# Mutating a minibinder against a putative bacterial hydrolase

The target was a putative bacterial hydrolase, possibly one domain of a larger protein. Its site comprised a largely hydrophobic strand near the C-terminus, the N-terminal strand and loops, and an adjacent helix.

Target sequence: MSIKLIAVDMDGTFLSDQKTYNRERFMAQYQQMKAQGIRFVVASGNQYYQLISFFPEIANEIAFVAENGGWVVSEGKDVFNGELSKDAFATVVEHLLTRPEVEIIACGKNSAYTLKKYDDAMKTVAEMYYHRLEYVDNFDNLEDIFFKFGLNLSDELIPQVQKALHEAIGDIMVPVHTGNGSIDLIIPGVHKANGLRQLQKLWRIDDSEVVVFGDGGKRY

Starting binder, 91 residues: MIIEKRIELIRDPEEGKITLDFYENGKKVSTLEQSLKNENQLVFPDDEGFFLFAAREEIVKVMEKEGWEALDLDIDEEKNKNTYTFRRVEQ

The two are predicted to dock like this:
Amino acid sequence: MSIKLIAVDMDGTFLSDQKTYNRERFMAQYQQMKAQGIRFVVASGNQYYQLISFFPEIANEIAFVAENGGWVVSEGKDVFNGELSKDAFATVVEHLLTRPEVEIIACGKNSAYTLKKYDDAMKTVAEMYYHRLEYVDNFDNLEDIFFKFGLNLSDELIPQVQKALHEAIGDIMVPVHTGNGSIDLIIPGVHKANGLRQLQKLWRIDDSEVVVFGDGGKRY
Amino acid sequence: MIIEKRIELIRDPEEGKITLDFYENGKKVSTLEQSLKNENQLVFPDDEGFFLFAAREEIVKVMEKEGWEALDLDIDEEKNKNTYTFRRVEQ
């Protein structure tokens, strides 16, 4: 039995340490795995539109588990996405707006959205990670499919705020600490492992035929 | 600068798994679990890309091709554990 799927979790040391990869060497490895029928998957909490910029030559022939599993794309086609109901979205936004220490990014399929009132330093950092980003006066009446929130706050507040979010809205969205003053809110059960299982189902690939790299190479 | 790399390969026949633990200068830098069924096509980290392919029996050969000098191979049959030690000079 042979490996049929190689996944790279780019959130581990690769993206957080601002590593690059040797594109020429990778492309040789990619051609070798492609010739053997091995699928390549990129997994990350990051926006799909940013992730494709790391693989410009092959983005439309590989698969992405983007937005912490909130959006799964294979060969440029949707495989799976999470979706908050309008009521769930409104409830989460209402709670987050009571927390002035938290800067909010609502992550949707067409774009990410953040408030015009946030300072320029926040916006500059956000534009590095969200290659589609809109500035809005409020989160009312946005027309999109929402699957994640990205929250920025000071590192010192993360344990307290993460616990408070879990208690207040944990039934709707699960707060996950992503490091460097960040918390992601994800839909329960809509995580990177679920996203990878969507692709395994699509391709009929067993767990024994999968290898995952990143963050010490741990399997989901 | 001289870098020592240690690879610990542990087989678990009961769960059907192989674990590869990677150390640089005594510090664990990554770990990888694969199916024992894949031991003829193991995948492990590459310093400049994402991965390399090796059969379990070819790990030393593959690492030497990548510029590492093999220093030792320790086999602990009671723990189903092979420990490979390599060094390389880095600029």
């Amino acid at each position: 039995m042979s490996i049929k799927l190689i996944a790279v979790d780019m959130d581990g040391t690769f993206l957080s340490d601002q590593k690059t990869y040797n594109r020429e060497r990778f492309m040789a490895q990619y051609q070798q795995m492609k010739a053997q029928g091995i699928r390549f998957v990129v997994a990350s909490g990051n926006q799909y539109y940013q992730l494709i910029s790391f693989f410009p030559e092959i983005a439309n022939e590989i698969a992405f588990v983007a937005e912490n599993g909130g959006w799964v794309v294979s060969e440029g086609k949707d495989v799976f996405n999470g979706e908050l109901s309008k009521d769930a979205f409104a409830t989460v936004v209402e709670h987050l707006l009571t927390r002035p220490e938290v800067e909010i990014i609502a992550c949707g399929k067409n774009s990410a959205y953040t408030l015009k009132k946030y300072d320029d330093a926040m916006k500059t950092v956000a534009e590095m990670y969200y290659h589609r980003l809109e500035y809005v006066d409020n989160f009312d009446n946005l027309e999109d499919i929402f699957f994640k929130f990205g929250l920025n706050l000071s590192d010192e507040l993360i344990p307290q705020v993460q616990k408070a979010l879990h208690e207040a809205i944990g039934d709707i969205m699960v707060p996950v600490h992503t490091g460097n003053g960040s918390i992601d809110l994800i839909i329960p059960g809509v995580h990177k492992a679920n996203g990878l299982r969507q692709l395994q189902k699509l391709w009929r690939i067993d767990d024994s035929e999968v290898v995952v790299f990143g963050d010490g190479g741990k399997r989901y | 600068m001289i870098i020592e790399k240690r690879i610990e390969l542990i087989r678990d026949p009961e769960e059907g798994k192989i674990t590869l633990d990677f150390y640089e200068n005594g510090k664990k830098v990554s770990t990888l679990e694969q199916s024992l069924k894949n031991e003829n096509q193991l995948v492990f980290p590459d310093d400049e890309g994402f991965f390399l392919f090796a059969a379990r029996e070819e790990i030393v050969k593959v690492m030497e091709k990548e510029g590492w000098e093999a220093l030792d191979l320790d086999i602990d049959e009671e723990k189903n554990k092979n420990t490979y030690t390599f060094r390389r000079v880095e600029q």

All structures and binding effects here came from prediction, and none from experiment. Each mutant was made from, and compared with, the best design so far, called the template.

1. L52M changed a residue on the binder's fifth strand that only grazed target R25 and Q29. The model's call was that binding went down. The mutant had no reliable docking position, which such faint contacts did not explain, and leucine stayed.

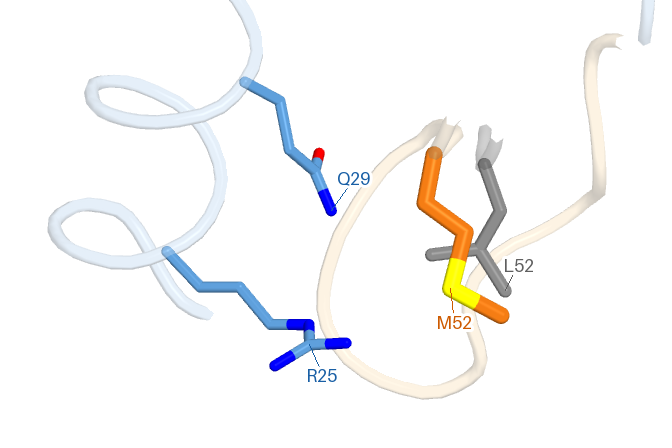
L52M near target R25 and Q29, with the old side chain in gray, the new one in orange and target residues in blue. Each close-up shows one of several predicted models, with close polar atoms joined by dashes; only those that persist from model to model count as bonds in the text.

2. L32S shrank a third-strand residue that lay against target V211 and F213. By the model's reckoning, this mutant was a stronger binder than the template, which it replaced. Serine still touched F213, while binder T31 and E33 gained backbone hydrogen bonds to target G214 and V212. The smaller side chain probably let the two strands come close enough to pair.

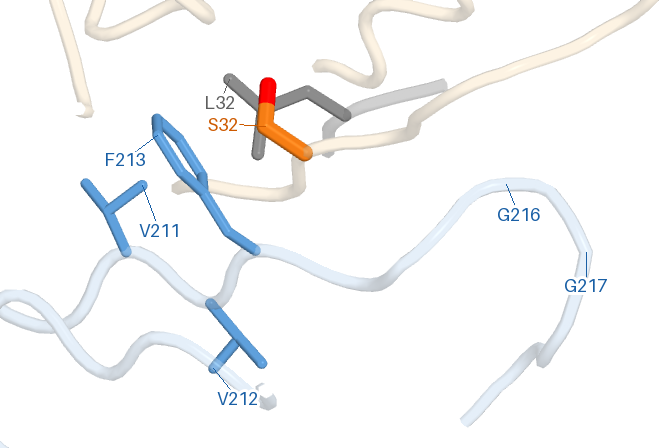
L32S beside target V211, V212 and F213.

3. S32T added a methyl group to that serine, whose contact was target F213. Bearing this mutation, the binder was predicted to hold the target less strongly. Threonine kept the same contact, but its branch may have crowded the closely paired strands. Serine was retained.

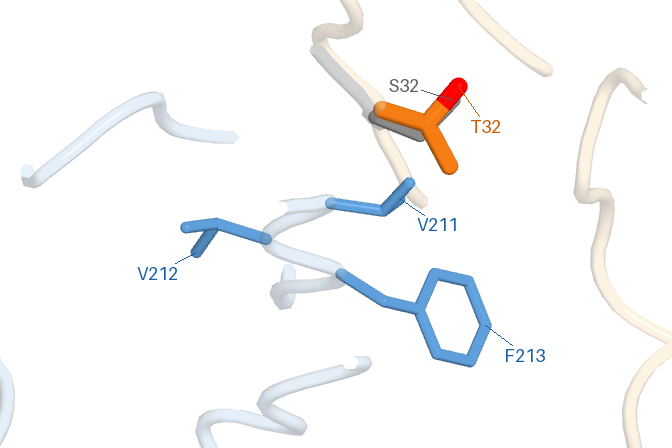
S32T beside target V211, V212 and F213.

4. F53E put an acid in place of a fifth-strand ring resting on target I6 and I38. Per the model, it severely impaired recognition of the target. No credible complex emerged, presumably because a carboxylate could neither pack against two isoleucines nor stay hydrated between them.

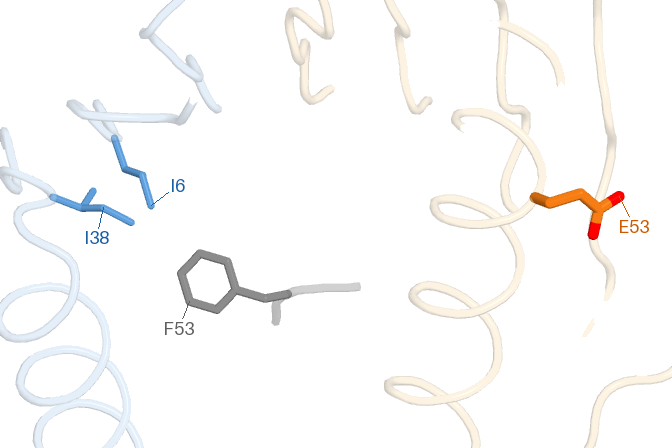
F53E overlaid on the template's pose, near target I6 and I38.

5. D46N neutralized a fourth-strand residue that leaned on target R25, formed a salt bridge with it and hydrogen-bonded to target Q29. With D46N in place, predicted binding was about as good as the template's, and the template stood. Asparagine made no lasting contact, while binder E48 settled against target N22. The salt bridge was apparently dispensable, perhaps because solvent exposure made it worth little.

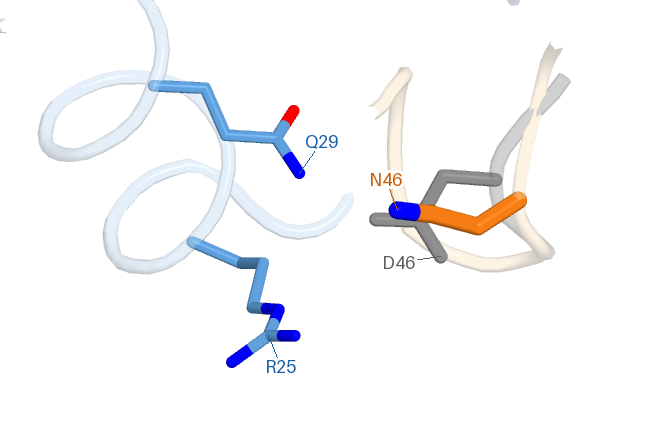
D46N near target R25 and Q29.

6. S32Q, F44Y and F50V came together. S32 had touched target F213, and F44 had just brushed it. F50 had nestled among target V8, Y21, F26 and F55, with a backbone hydrogen bond to Q29. The computed verdict was weaker binding. Q32 reached V211 as well as F213, Y44 stayed marginal, and V50 met only R25 and Q29. Lost aromatic packing or renewed bulk at position 32 could have outweighed a few new contacts elsewhere, but neither was isolated.

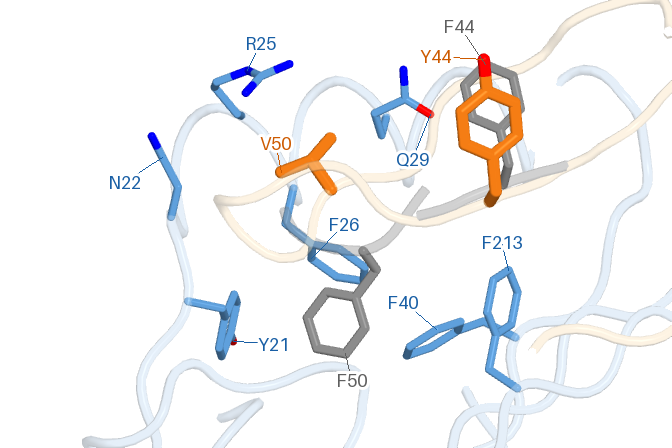
F50V and F44Y with target Y21, R25, F26, Q29 and F213.

7. E48D shortened a loop residue that hydrogen-bonded to target N22 both backbone to backbone and through a second bond. The model rated this mutant as good a binder as the template, and it was not adopted. Only the backbone bond survived, suggesting that the other added little.

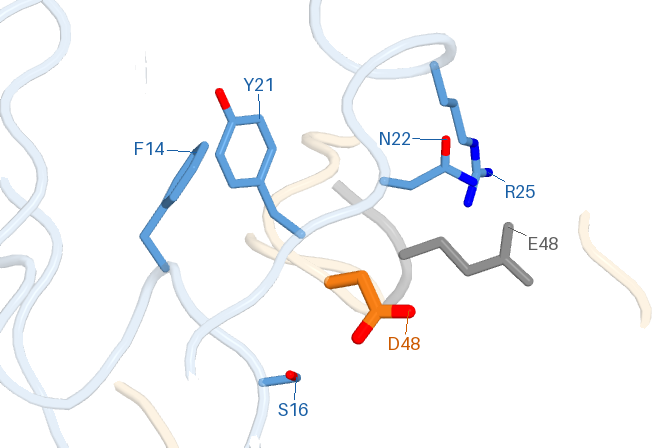
E48D near target Y21, N22 and R25.

8. Q34W enlarged a third-strand residue lying on target V211. Carrying tryptophan, the binder was expected to bind far less strongly, and the model could not place it with confidence. Although V211 offered a hydrophobic surface, the rigid indole probably needed more room than the paired strands left.

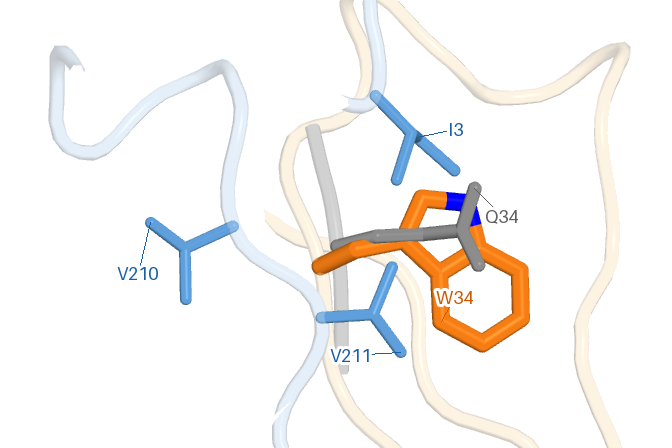
Q34W near target I3, V210 and V211.

9. Q41N, V43F and D46L were combined. Loop residue Q41 had touched target I3 and hydrogen-bonded to its backbone, fourth-strand V43 had sat against target I6, V211 and F213, and D46 had engaged target R25 and Q29. According to the model, recognition was badly impaired, with no dependable binding arrangement left. Phenylalanine may have overfilled the valine's space, though the other two mutations could also have contributed.

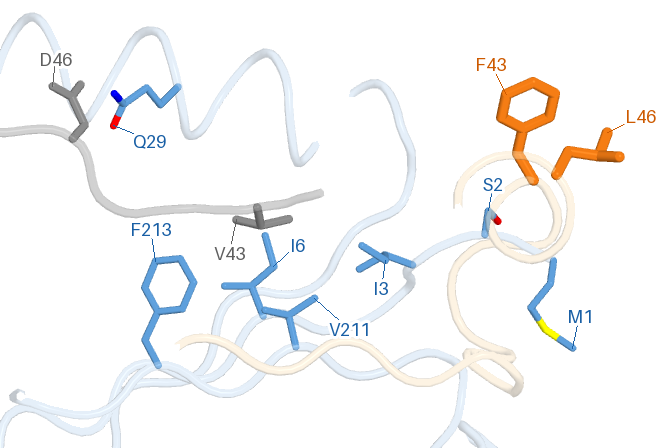
V43F and D46L overlaid on the template's pose, with target I6, Q29, V211 and F213.

10. D46E lengthened the acid that contacted target R25 and Q29. With glutamate there, the target was engaged about as well as before in the prediction, so aspartate stayed. The salt bridge persisted, but the Q29 hydrogen bond went. Binder E48 gained contact with target S16 and Y21, while binder F50 and F51 lost target F26 and M33, respectively. As with D46N, the position seemed tolerant of similar polar residues.

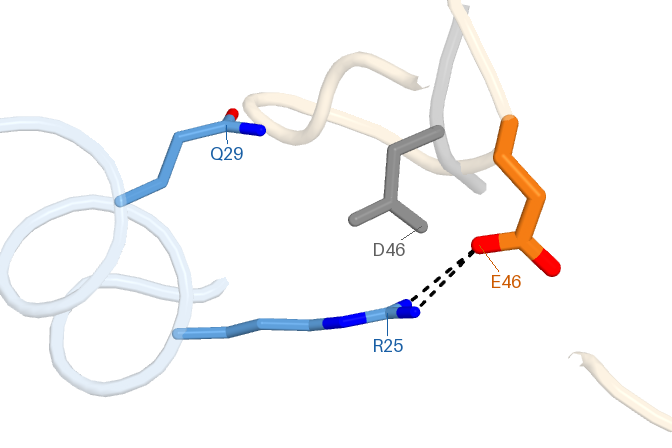
D46E near target R25 and Q29.

11. E33L, V43A and D46I altered three strand positions. E33 had paired its backbone with target V212, V43 had contacted target I6, V211 and F213, and D46 had met target R25 and Q29. The call from the model was a steep drop in binding, without a convincing complex. Alanine may have left a cavity. However, this mutant and mutant 9 both changed V43 and made position 46 hydrophobic, so the causes could not be separated.

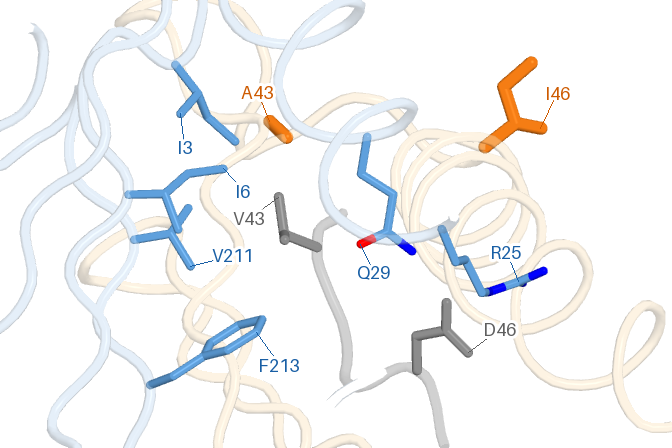
D46I and V43A overlaid on the template's pose, with target I6, R25, Q29, V211 and F213.

12. N38E, F44L and F50E were introduced at once. Loop residue N38 had touched target I3 and hydrogen-bonded to the backbone of target S208. F44 had skimmed target F213, and F50 had occupied the mostly aromatic cluster around target F26. The model judged this a much weaker binder than the template and found no trustworthy placement. A charge in that cluster was a plausible cause, as was losing the asparagine's hydrogen bond.

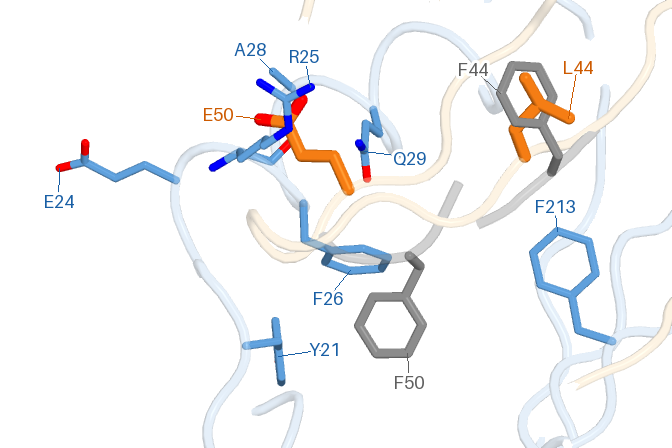
F50E and F44L overlaid on the template's pose, with target Y21, R25, F26 and F213.

13. P45L replaced a fourth-strand proline that scarcely reached target F213. Bearing leucine, the binder was predicted to bind more strongly, and it became the template. L45 packed against target T13, F14 and F213, probably filling hydrophobic space that proline had left open. Nearby, binder E48 gained a salt bridge to target R25, and binder F50 now rested against target Q29.

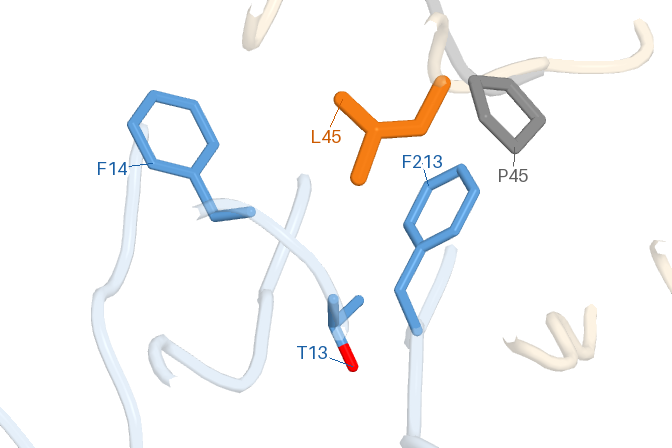
P45L with target T13, F14 and F213.

14. I10T, N40K and Q41L followed. Neither first-strand I10 nor loop residue N40 had a stable target contact, whereas Q41 had touched and hydrogen-bonded to target I3. Per the model, the set left recognition roughly intact, and it was not carried forward. T10 and K40 made no lasting contacts, and L41 hardly met I3. Binder N38 also lost I3, while binder K37 gained target S208. This edge of the interface appeared forgiving, unless opposing effects had cancelled.

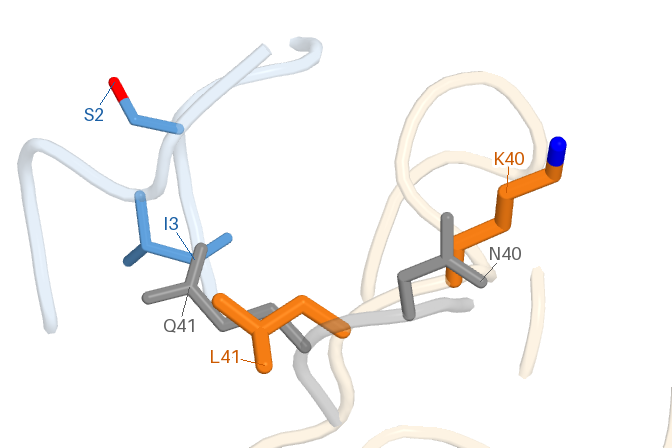
Q41L and N40K near target S2 and I3.

15. T31S removed a methyl group from a third-strand residue that lay on target G214 and paired with its backbone. With serine in place, modelled engagement was worse than the template's. The backbone bond remained, but the packing disappeared. Threonine's methyl probably covered the flat glycine surface, and its branching may have steadied the strand.

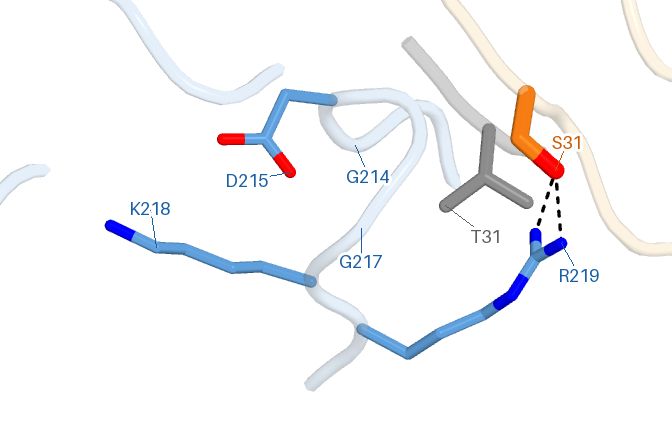
T31S near target G214 and D215.

16. K28L, T31S and F50D were tried together. Third-strand K28 had rested on target G216, T31 on target G214, and F50, in this template, on target R25 and Q29. The predicted result was sharply reduced binding. L28 kept its contact, S31 kept only its backbone bond, and D50 formed a salt bridge with R25. Binder E66 lost its own bridge to that arginine, and binder F53 lost target I6. The drop exceeded that of T31S alone, implicating K28L, F50D or both.

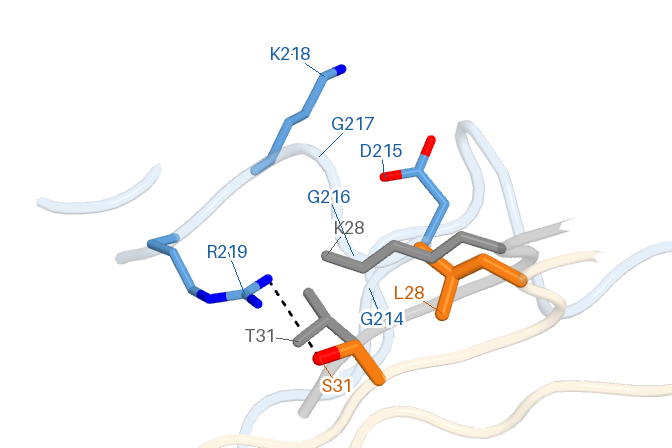
T31S and K28L near target G214, D215 and G216.

17. D47L changed a loop residue that had no consistent target contact. By the model's estimate, this mutant was a far weaker binder than the template. Leucine only grazed target F14, so the contacts did not account for the loss. Aspartate often stabilizes turns, and it may have shaped the loop between the fourth and fifth strands.

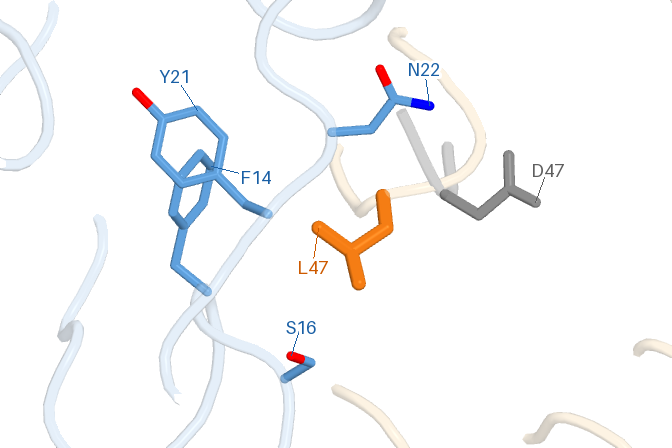
D47L with the template overlaid on the mutant's pose, near target F14, S16, Y21 and N22.

18. N40K in a loop was combined with K61P and K65N in the binder's helix, all at positions without persistent target contacts. With these mutations, the binder was predicted to bind more strongly, and it became the template. None of the new residues made a steady contact either, leaving the gain unexplained. An indirect effect on the fold was possible, but no single mutation could be credited.

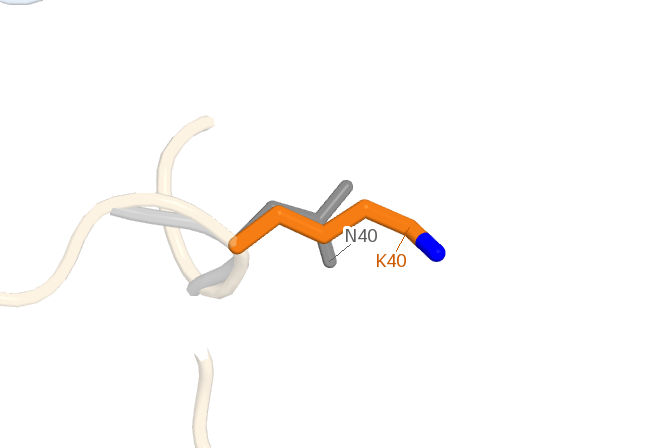
N40K, with no target residue close enough to be drawn.

Mutant 18 was the best design overall, with a confidently modelled interface and far better predicted binding than the start. It carried L32S, N40K, P45L, K61P and K65N.

Final binder: MIIEKRIELIRDPEEGKITLDFYENGKKVSTSEQSLKNEKQLVFLDDEGFFLFAAREEIVPVMENEGWEALDLDIDEEKNKNTYTFRRVEQ

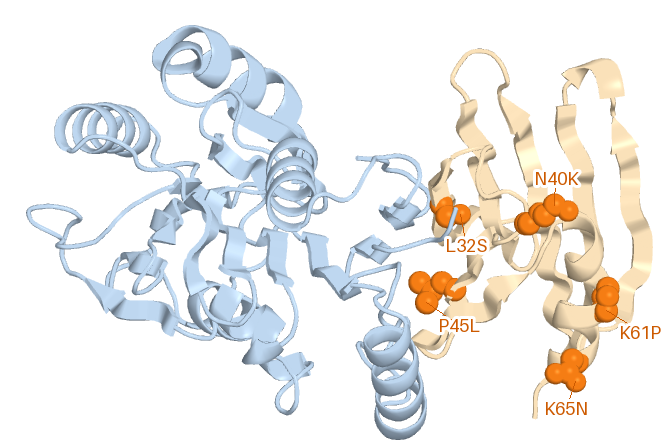
The final complex, with the target in pale blue, the binder in pale orange and side chains that differ from the start as orange spheres.

The predictions favored a binder that paired its third strand with target V212 and G214 and covered the adjoining hydrophobic surface. Along that strand, they preferred threonine at binder position 31, a small serine at 32 and glutamine over tryptophan at 34. Hydrophobic coverage came from leucine at 45 against target T13, F14 and F213, and phenylalanine at 53 against target I6 and I38. Binder V43 and F51 also sat in this core, although V43 was changed only in combinations and F51 never was.

Around target N22 and R25, the predictions tolerated similar polar residues at binder positions 46 and 48, but favored keeping D47 and L52 despite their minimal contact. They argued against bulk beside the paired strands, an acid at 53 and leucine at 47. Less certainly, they disfavored replacing V43 or F50, or making position 46 hydrophobic, since every combination that did so fared worse.